# Designing a minibinder against a Pseudomonas WGR domain-containing protein

The target is a WGR domain-containing protein from Pseudomonas, possibly a single domain of it.

Target sequence: MSRHFCLTRRSPGVVTRIECAIHPLAGGQGLWTLLCAAGLDAAQPSAVKAQGPFHGLAEAQAVLGEIIDNLRGQGYRNVDEPSIWCLHMQAELRRQNAGRGHPAGDFRWVP

Starting minibinder: MLSEEAYELIENEIRKHARVVSGGENKIRFETKSGEEYVIVIDSDEDEVRIYDAEDYERGLDENADVFYISSPEELPAFADFLFALYLRRRA

Predicted structure:
């Protein structure tokens, strides 16, 4: 199952974009977070949020799937284009990991 | 840029899915179907919208708010969709 989604919705004169991903949190405790960036289909997101923590991958995947299904119900469609907000979500992940001890191994953002 | 129009758009989106507990000139307190309470603060001077857990708001814990930078009205529909997907979605 994919762990990162990029979705857009076209309206007259505007394209809105939402990117969602799940990632493990540092500290080796089996915790996961969901990261989301939203805004116009442009250079900067209007918002970046982390949600969680989730206990294990399966819980995080279920929440991610529900969010994607809801967005598709609002008219969003997946796009094949590369992530444009990966670095913004990585910055939020670093903020979430502050105070959780050292990273579990060589944790890095992976598409 | 953020004005009464933004307040009304956000409040209307919230009312579709949640109960507005109270509202003011720049503030909306609401309760989700799962019973979670949040406060949205619209700051037109800083072009941002902040979302707090109600408890954090009452304690003045500004660092715990989600901050959404909205510099134009075109961003409000994206904010509304984000609010719906992450805060207002319900299974009950």
């Amino acid at each position: 199952m994919s762990r990162h989604f990029c979705l857009t919705r076209r309206s007259p004169g505007v394209v809105t974009r939402i990117e969602c991903a799940i990632h493990p949190l540092a500290g080796g405790q089996g915790l996961w977070t969901l990261l989301c960036a939203a805004g116009l289909d442009a250079a900067q997101p209007s918002a970046v949020k982390a949600q969680g923590p989730f206990h294990g991958l399966a819980e995080a995947q279920a929440v991610l799937g529900e969010i994607i299904d809801n967005l598709r119900g609002q008219g969003y469609r997946n796009v094949d284009e590369p992530s444009i907000w990966c670095l913004h979500m990585q910055a939020e992940l670093r903020r979430q990991n502050a105070g959780r001890g050292h990273p579990a191994g060589d944790f890095r953002w992976v598409p | 840029m953020l004005s009464e129009e933004a307040y009304e758009l956000i409040e209307n989106e919230i009312r579709k899915h949640a109960r507005v507990v109270s509202g003011g000139e720049n503030k909306i307190r609401f309760e989700t179907k799962s019973g979670e309470e949040y406060v949205i603060v619209i700051d037109s001077d800083e072009d941002e919208v902040r979302i707090y857990d109600a408890e954090d708001y009452e304690r003045g814990l500004d660092e715990n708010a989600d901050v959404f930078y909205i510099s134009s009205p075109e961003e409000l529909p994206a904010f509304a969709d984000f609010l719906f997907a992450l805060y207002l979605r319900r299974r009950a």

All structures and binding effects described here come from computation, not from measurement.

## 1. R89L/R91K

Binder R89, in helix 3, hydrogen-bonds to target Q51, touches I67 and forms a salt bridge with E66, which loop residue R91 also contacts. If tested, this candidate should come out about level with the starting design, which stays. L89 still meets E66 and I67, while K91 only grazes Q51, so the polar bonds of R89 appear dispensable.

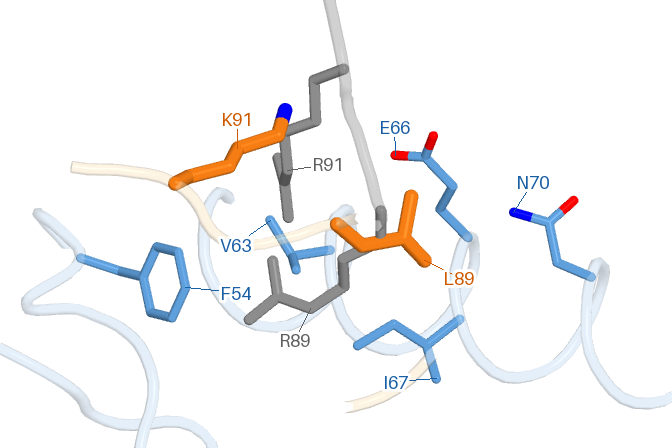
R89L/R91K near target E66 and I67, with the old binder overlaid on the new pose, old side chains gray, new ones orange and target residues blue. Dashes in these pictures mark polar contacts in a single prediction; only those that persist from model to model count as bonds in the text.

## 2. E74G/L86M

In binder helix 3, E74 rests against target L40, while L86 touches C36, K49 and I67 and makes a backbone hydrogen bond to Q51. Predicted binding after E74G/L86M is about the same, and neither replacement is kept. G74 makes only faint contact. M86 retains C36 and K49 and trades I67 for L34, plausibly an even exchange of hydrophobic surface.

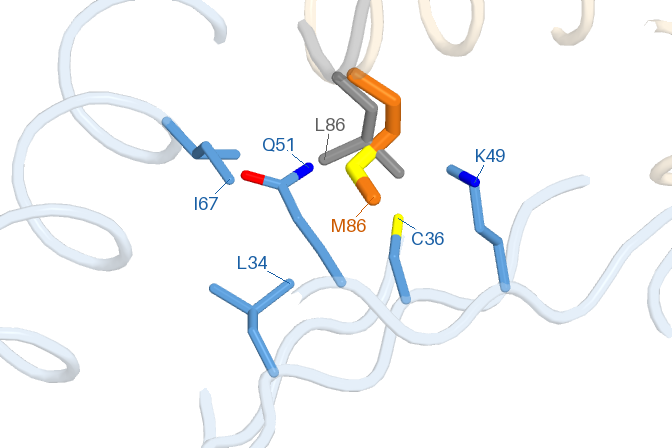
L86M among target L34, C36, K49, Q51 and I67.

## 3. Y69R/F84Y

Binder Y69, in strand 5, pairs its backbone with that of target S46, and F84, in helix 3, lies against N70 and Q74. The model says Y69R/F84Y strengthens the interface, making this the best design so far. R69 keeps the pairing and adds another hydrogen bond to S46, while Y84 contacts N70. Both may suit their polar neighbors better, but their contributions cannot be separated.

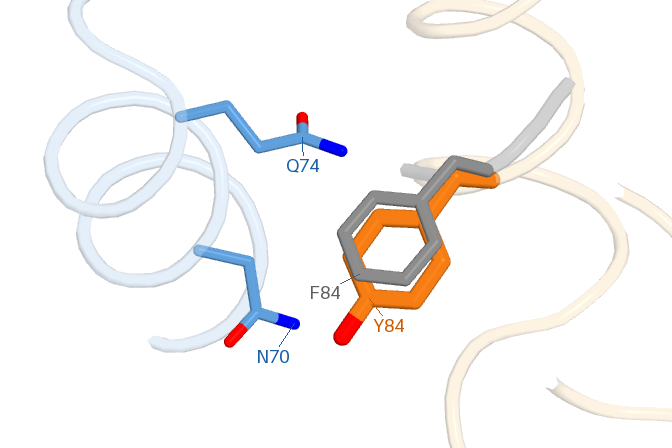
F84Y beside target N70 and Q74.

## 4. E75D/F82R

In binder helix 3, E75 touches target L40 and hydrogen-bonds to S46, while F82 covers C36, A38, A47 and K49. This candidate is expected to fall far behind the best design so far and is dropped. No reliable binding arrangement emerges. Arginine probably fits poorly on a largely nonpolar patch beside a lysine, and the shorter aspartate may not reach S46.

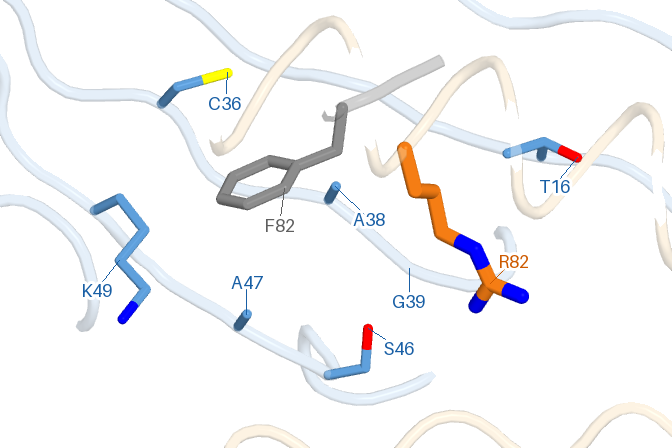
F82R with target C36, A38, A47 and K49.

## 5. P77W/Y87V

Also in helix 3, binder P77 brushes target R9 and Y87 leans on K49. Computed binding after P77W/Y87V is much weaker, so both are discarded. The binder's placement becomes uncertain. Tryptophan may be too bulky at 77, or valine a poor substitute for a ring lying along the lysine.

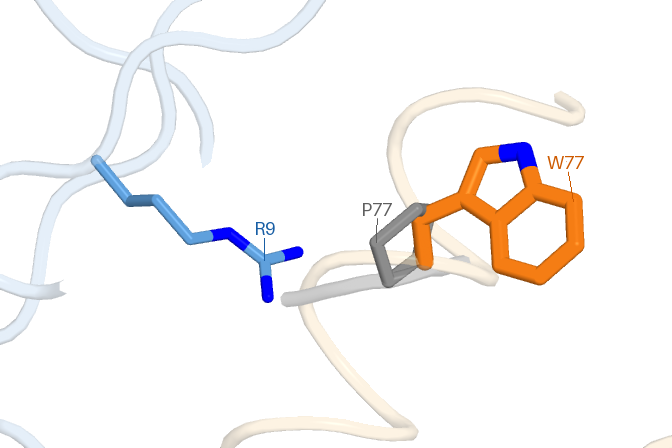
P77W near target R9.

## 6. D45E/R69Y

Binder D45 sits in a loop without lasting target contact, and R69 hydrogen-bonds to target S46. The model indicates that D45E/R69Y weakens the interface, and it is set aside. E45 remains out of contact, while Y69 keeps the backbone pairing but loses the additional bond. This points toward arginine at 69, although D45E could contribute.

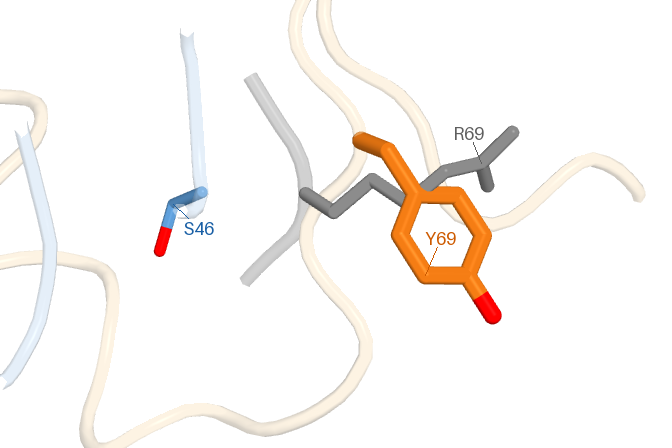
R69Y beside target S46.

## 7. F68E/E74Q

Binder F68, in strand 5, lies over target S46 and A47, and binder E74 touches V14. In a test, F68E/E74Q should trail the best design so far, so it is not adopted. E68 retains only A47, Q74 skims the surface, and binder E75 loses its bond to S46. A carboxylate probably covers these small residues less well than a ring.

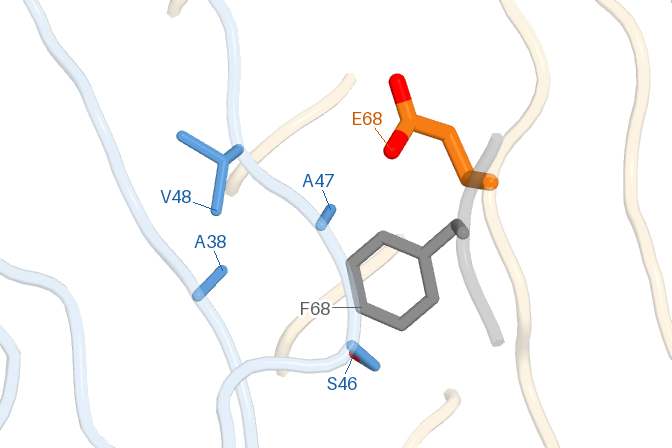
F68E with target A38, S46, A47 and V48.

## 8. F68I/Y84D

Binder F68 contacts target S46 and A47, and Y84 contacts N70. Binding after F68I/Y84D is predicted to be far weaker, and the candidate is dropped. With both rings gone, no dependable complex is modelled. Aspartate offers little packing surface and is a poor helix former, either of which could matter.

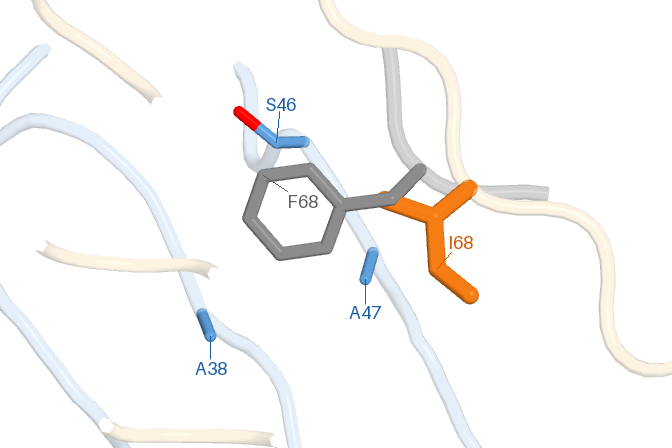
F68I near target A38, S46 and A47.

## 9. V67M/A85M

Binder V67, in strand 5, just reaches target S46 and A47, while A85, in helix 3, lightly touches I67 and L71. According to the model, this pair weakens the interface, so it is not retained. M67 has no lasting contact. M85 reaches I18, C36 and I67, but binder L86 loses C36 and its bond to Q51, suggesting that the larger side chain crowds its neighbor.

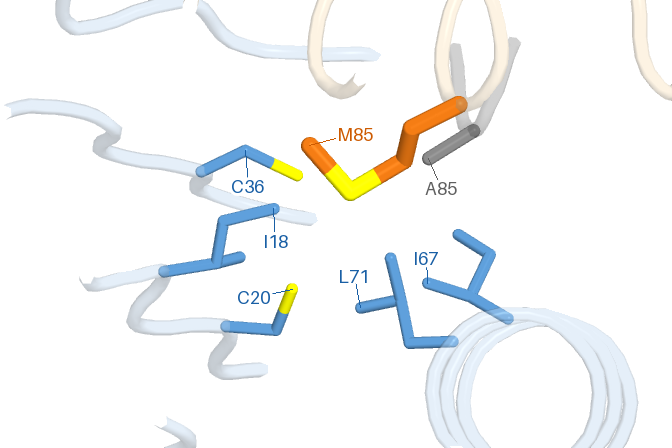
A85M among target I18, C36, I67 and L71.

## 10. F68I/Y84F

The replaced binder rings are again F68, over target S46 and A47, and Y84, against N70. This candidate should finish behind the best design so far and is set aside. I68 and F84 keep the same partners, so their contacts do not explain the loss. Candidate 8 shares F68I and is predicted to fare much worse, which favors phenylalanine over aspartate at 84.

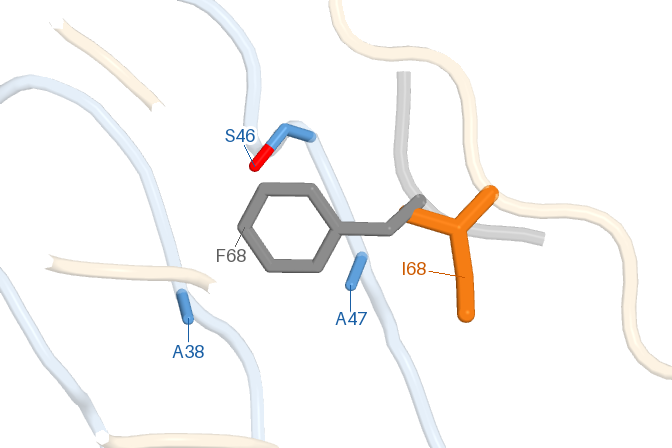
F68I with target A38, S46 and A47.

## 11. F82Y/L86A

Binder F82 covers target C36, A38, A47 and K49, and L86, a helical turn away, meets C36, K49 and Q51. Modelled binding after F82Y/L86A is weaker, and neither is kept. Y82 preserves the ring's contacts, but A86 holds only K49. Lost hydrophobic bulk is a likely cause, though the new hydroxyl may also carry a cost.

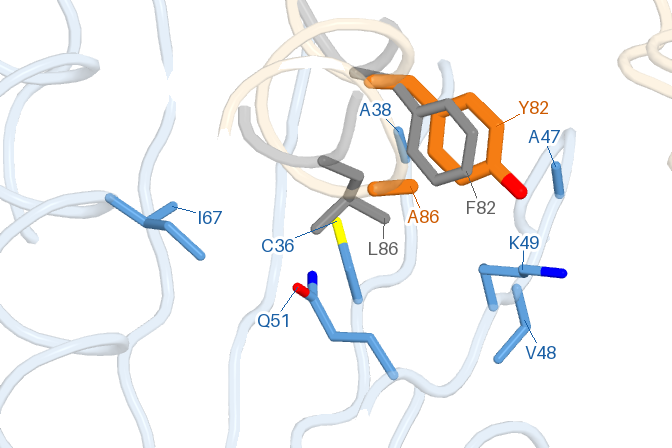
F82Y/L86A around target C36, A38, A47, K49 and Q51.

## 12. Y87F/R91L

Binder Y87 rests on target K49, while R91, in the terminal loop, has no persistent partner. The model says Y87F/R91L greatly weakens the interface, and it is discarded. The complex cannot be placed with confidence. The tyrosine hydroxyl may matter, since Y87 hydrogen-bonds to K49 in the starting design, but the lost charge at 91 could also be responsible.

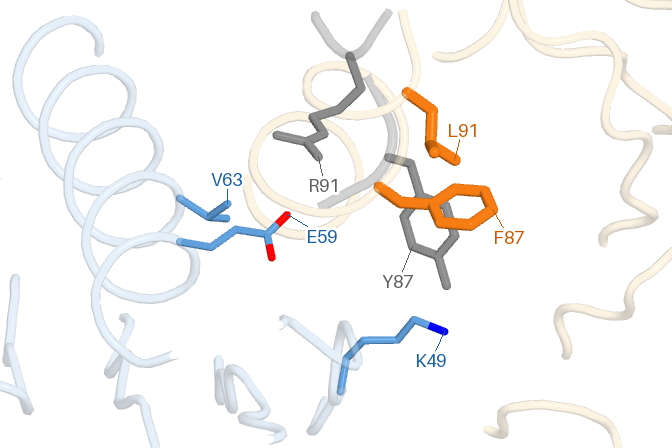
Y87F/R91L with target K49, E59 and V63.

## 13. V49A/F82W

Binder V49, in strand 4, makes no sustained target contact, while F82 occupies the patch around target A38. If tested, V49A/F82W should come out ahead, and it becomes the best design so far. W82 contacts A38, A47 and K49, and binder R69 now also nestles against S46. The broader ring may fill the space above the alanines better, although A49, still out of contact, could act indirectly.

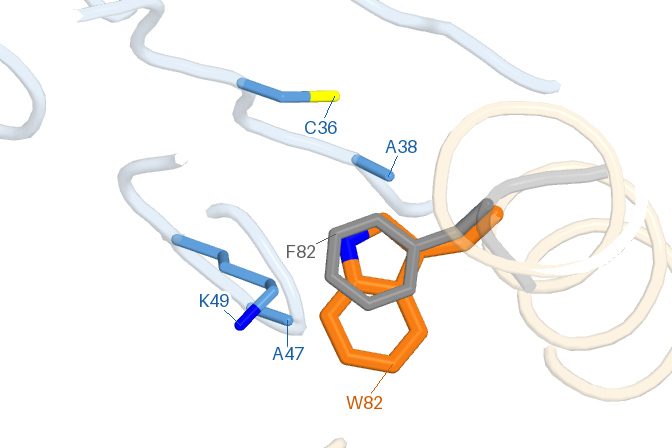
F82W over target C36, A38, A47 and K49.

## 14. E8R/R89G

Binder E8, in helix 1, has no regular target partner, whereas R89 touches target I67 and forms a salt bridge with E66. Predicted binding after E8R/R89G is stronger, and both are carried forward. R8 stays out of contact. The backbones of binder G89 and A85 hydrogen-bond to target N70, L86 regains I67 and Y87 bonds to K49, though a bond each to S46 and Q51 is lost. Glycine may let the helix end settle closer, and the charge reversal at 8 may help too.

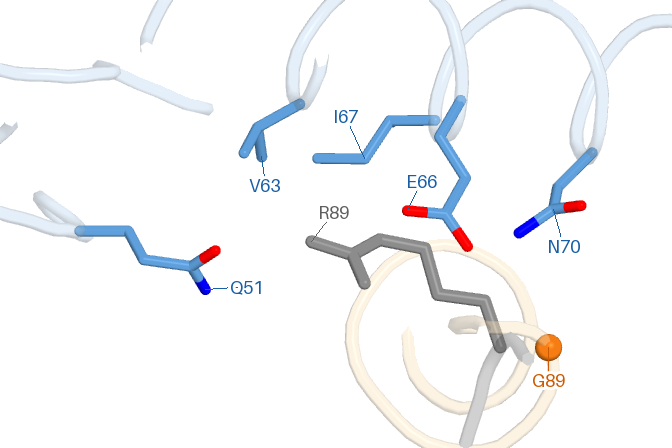
R89G near target Q51, E66, I67 and N70.

## 15. M1S/A78V

Binder M1, at the N-terminus, has no stable target contact, and A78, in helix 3, sits against target T16 and G39. In the model, M1S/A78V strengthens the interface, giving a new best design so far. V78 keeps both partners and adds I18, while S1 gains none. Valine's extra methyl groups probably fill a small hydrophobic gap, though their effect is not isolated.

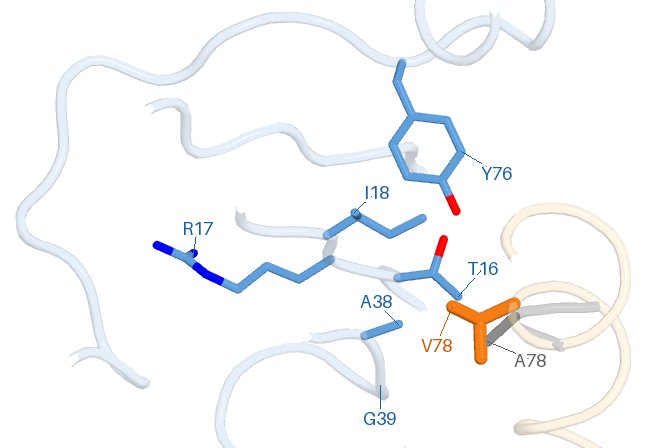
A78V among target T16, I18 and G39.

## 16. R69P/D81I

Binder R69 pairs with the backbone of target S46, while D81, in helix 3, forms a salt bridge with R9 and a hydrogen bond to Y76. This candidate is expected to land far behind the best design so far and is dropped. I81 touches T16, I18, A38 and Y76 but makes neither polar bond. Proline, which has no backbone NH, loses the pairing, and strand 5 shifts its contacts. The added hydrophobic packing apparently cannot offset these losses.

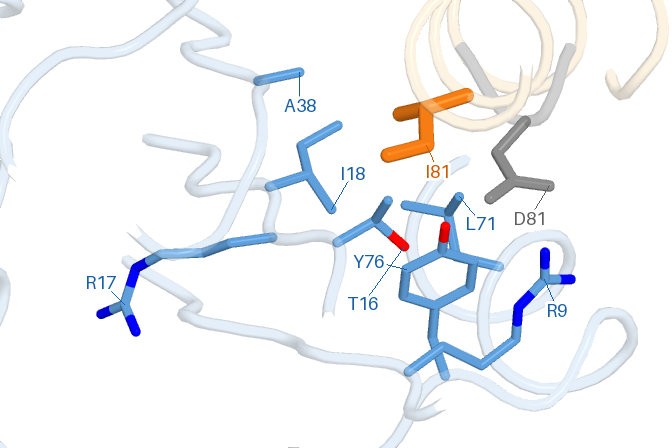
D81I with target R9, T16, I18, A38 and Y76.

## 17. F68W/R69K

In binder strand 5, F68 lies over target S46 and A47, and R69 pairs with S46. Computed binding after F68W/R69K is weaker, so neither is adopted. W68 adds A38 and K69 preserves the pairing, leaving the decline unexplained by the contacts.

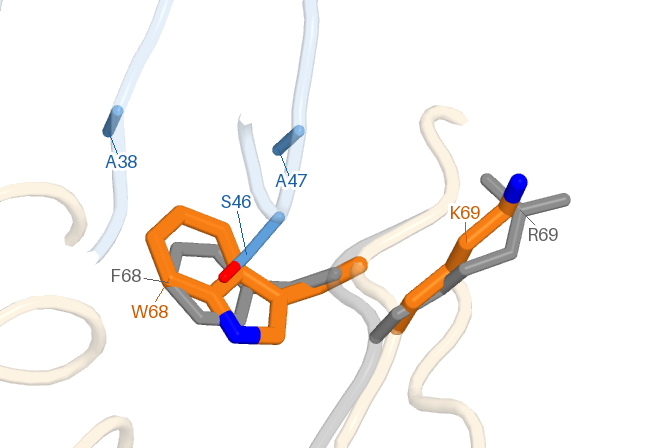
F68W/R69K beside target A38, S46 and A47.

## The resulting design

Candidate 15 is the best overall. It carries M1S/E8R/V49A/Y69R/A78V/F82W/F84Y/R89G and is predicted to bind far better than the starting design, with a confidently modelled interface.

Final sequence: SLSEEAYRLIENEIRKHARVVSGGENKIRFETKSGEEYVIVIDSDEDEARIYDAEDYERGLDENADVFRISSPEELPVFADWLYALYLGRRA

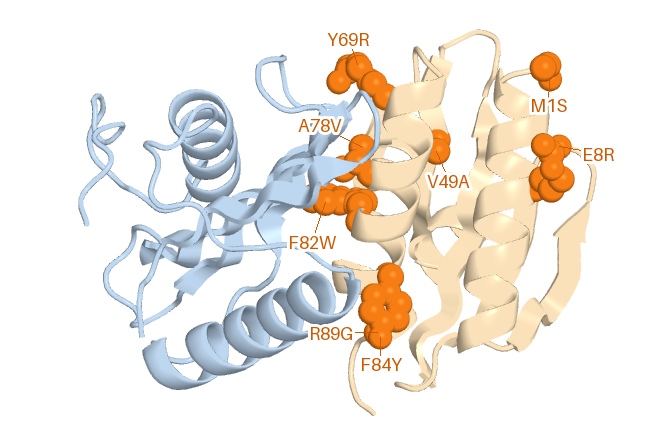
The whole final complex, with the target pale blue, the binder pale orange and side chains that differ from the start as orange spheres.

## What this target wants from a binder

The predictions favor a helix laid across the target's strands, with nonpolar side chains graded by size. That means valine at binder position 78 against target T16 and I18, tryptophan at 82 over C36, A38 and A47, a small alanine at 85, and leucine or possibly methionine at 86.

Around this core, the favored designs keep binder D81 with target R9 and Y76, E75 with S46, Y84 against N70, and D66 and Y87 against K49. In strand 5 they keep phenylalanine at 68 and arginine at 69, whose backbone pairs with S46. Glycine at 89 bonds to target N70, while binder R90 and R91 engage E66.

Because replacements come in pairs, most warnings are tentative. The predictions argue against proline at 69, tryptophan at 77, a charge at 82, aspartate at 84, bulk at 85, alanine at 86, and giving up F68, D81 or Y87.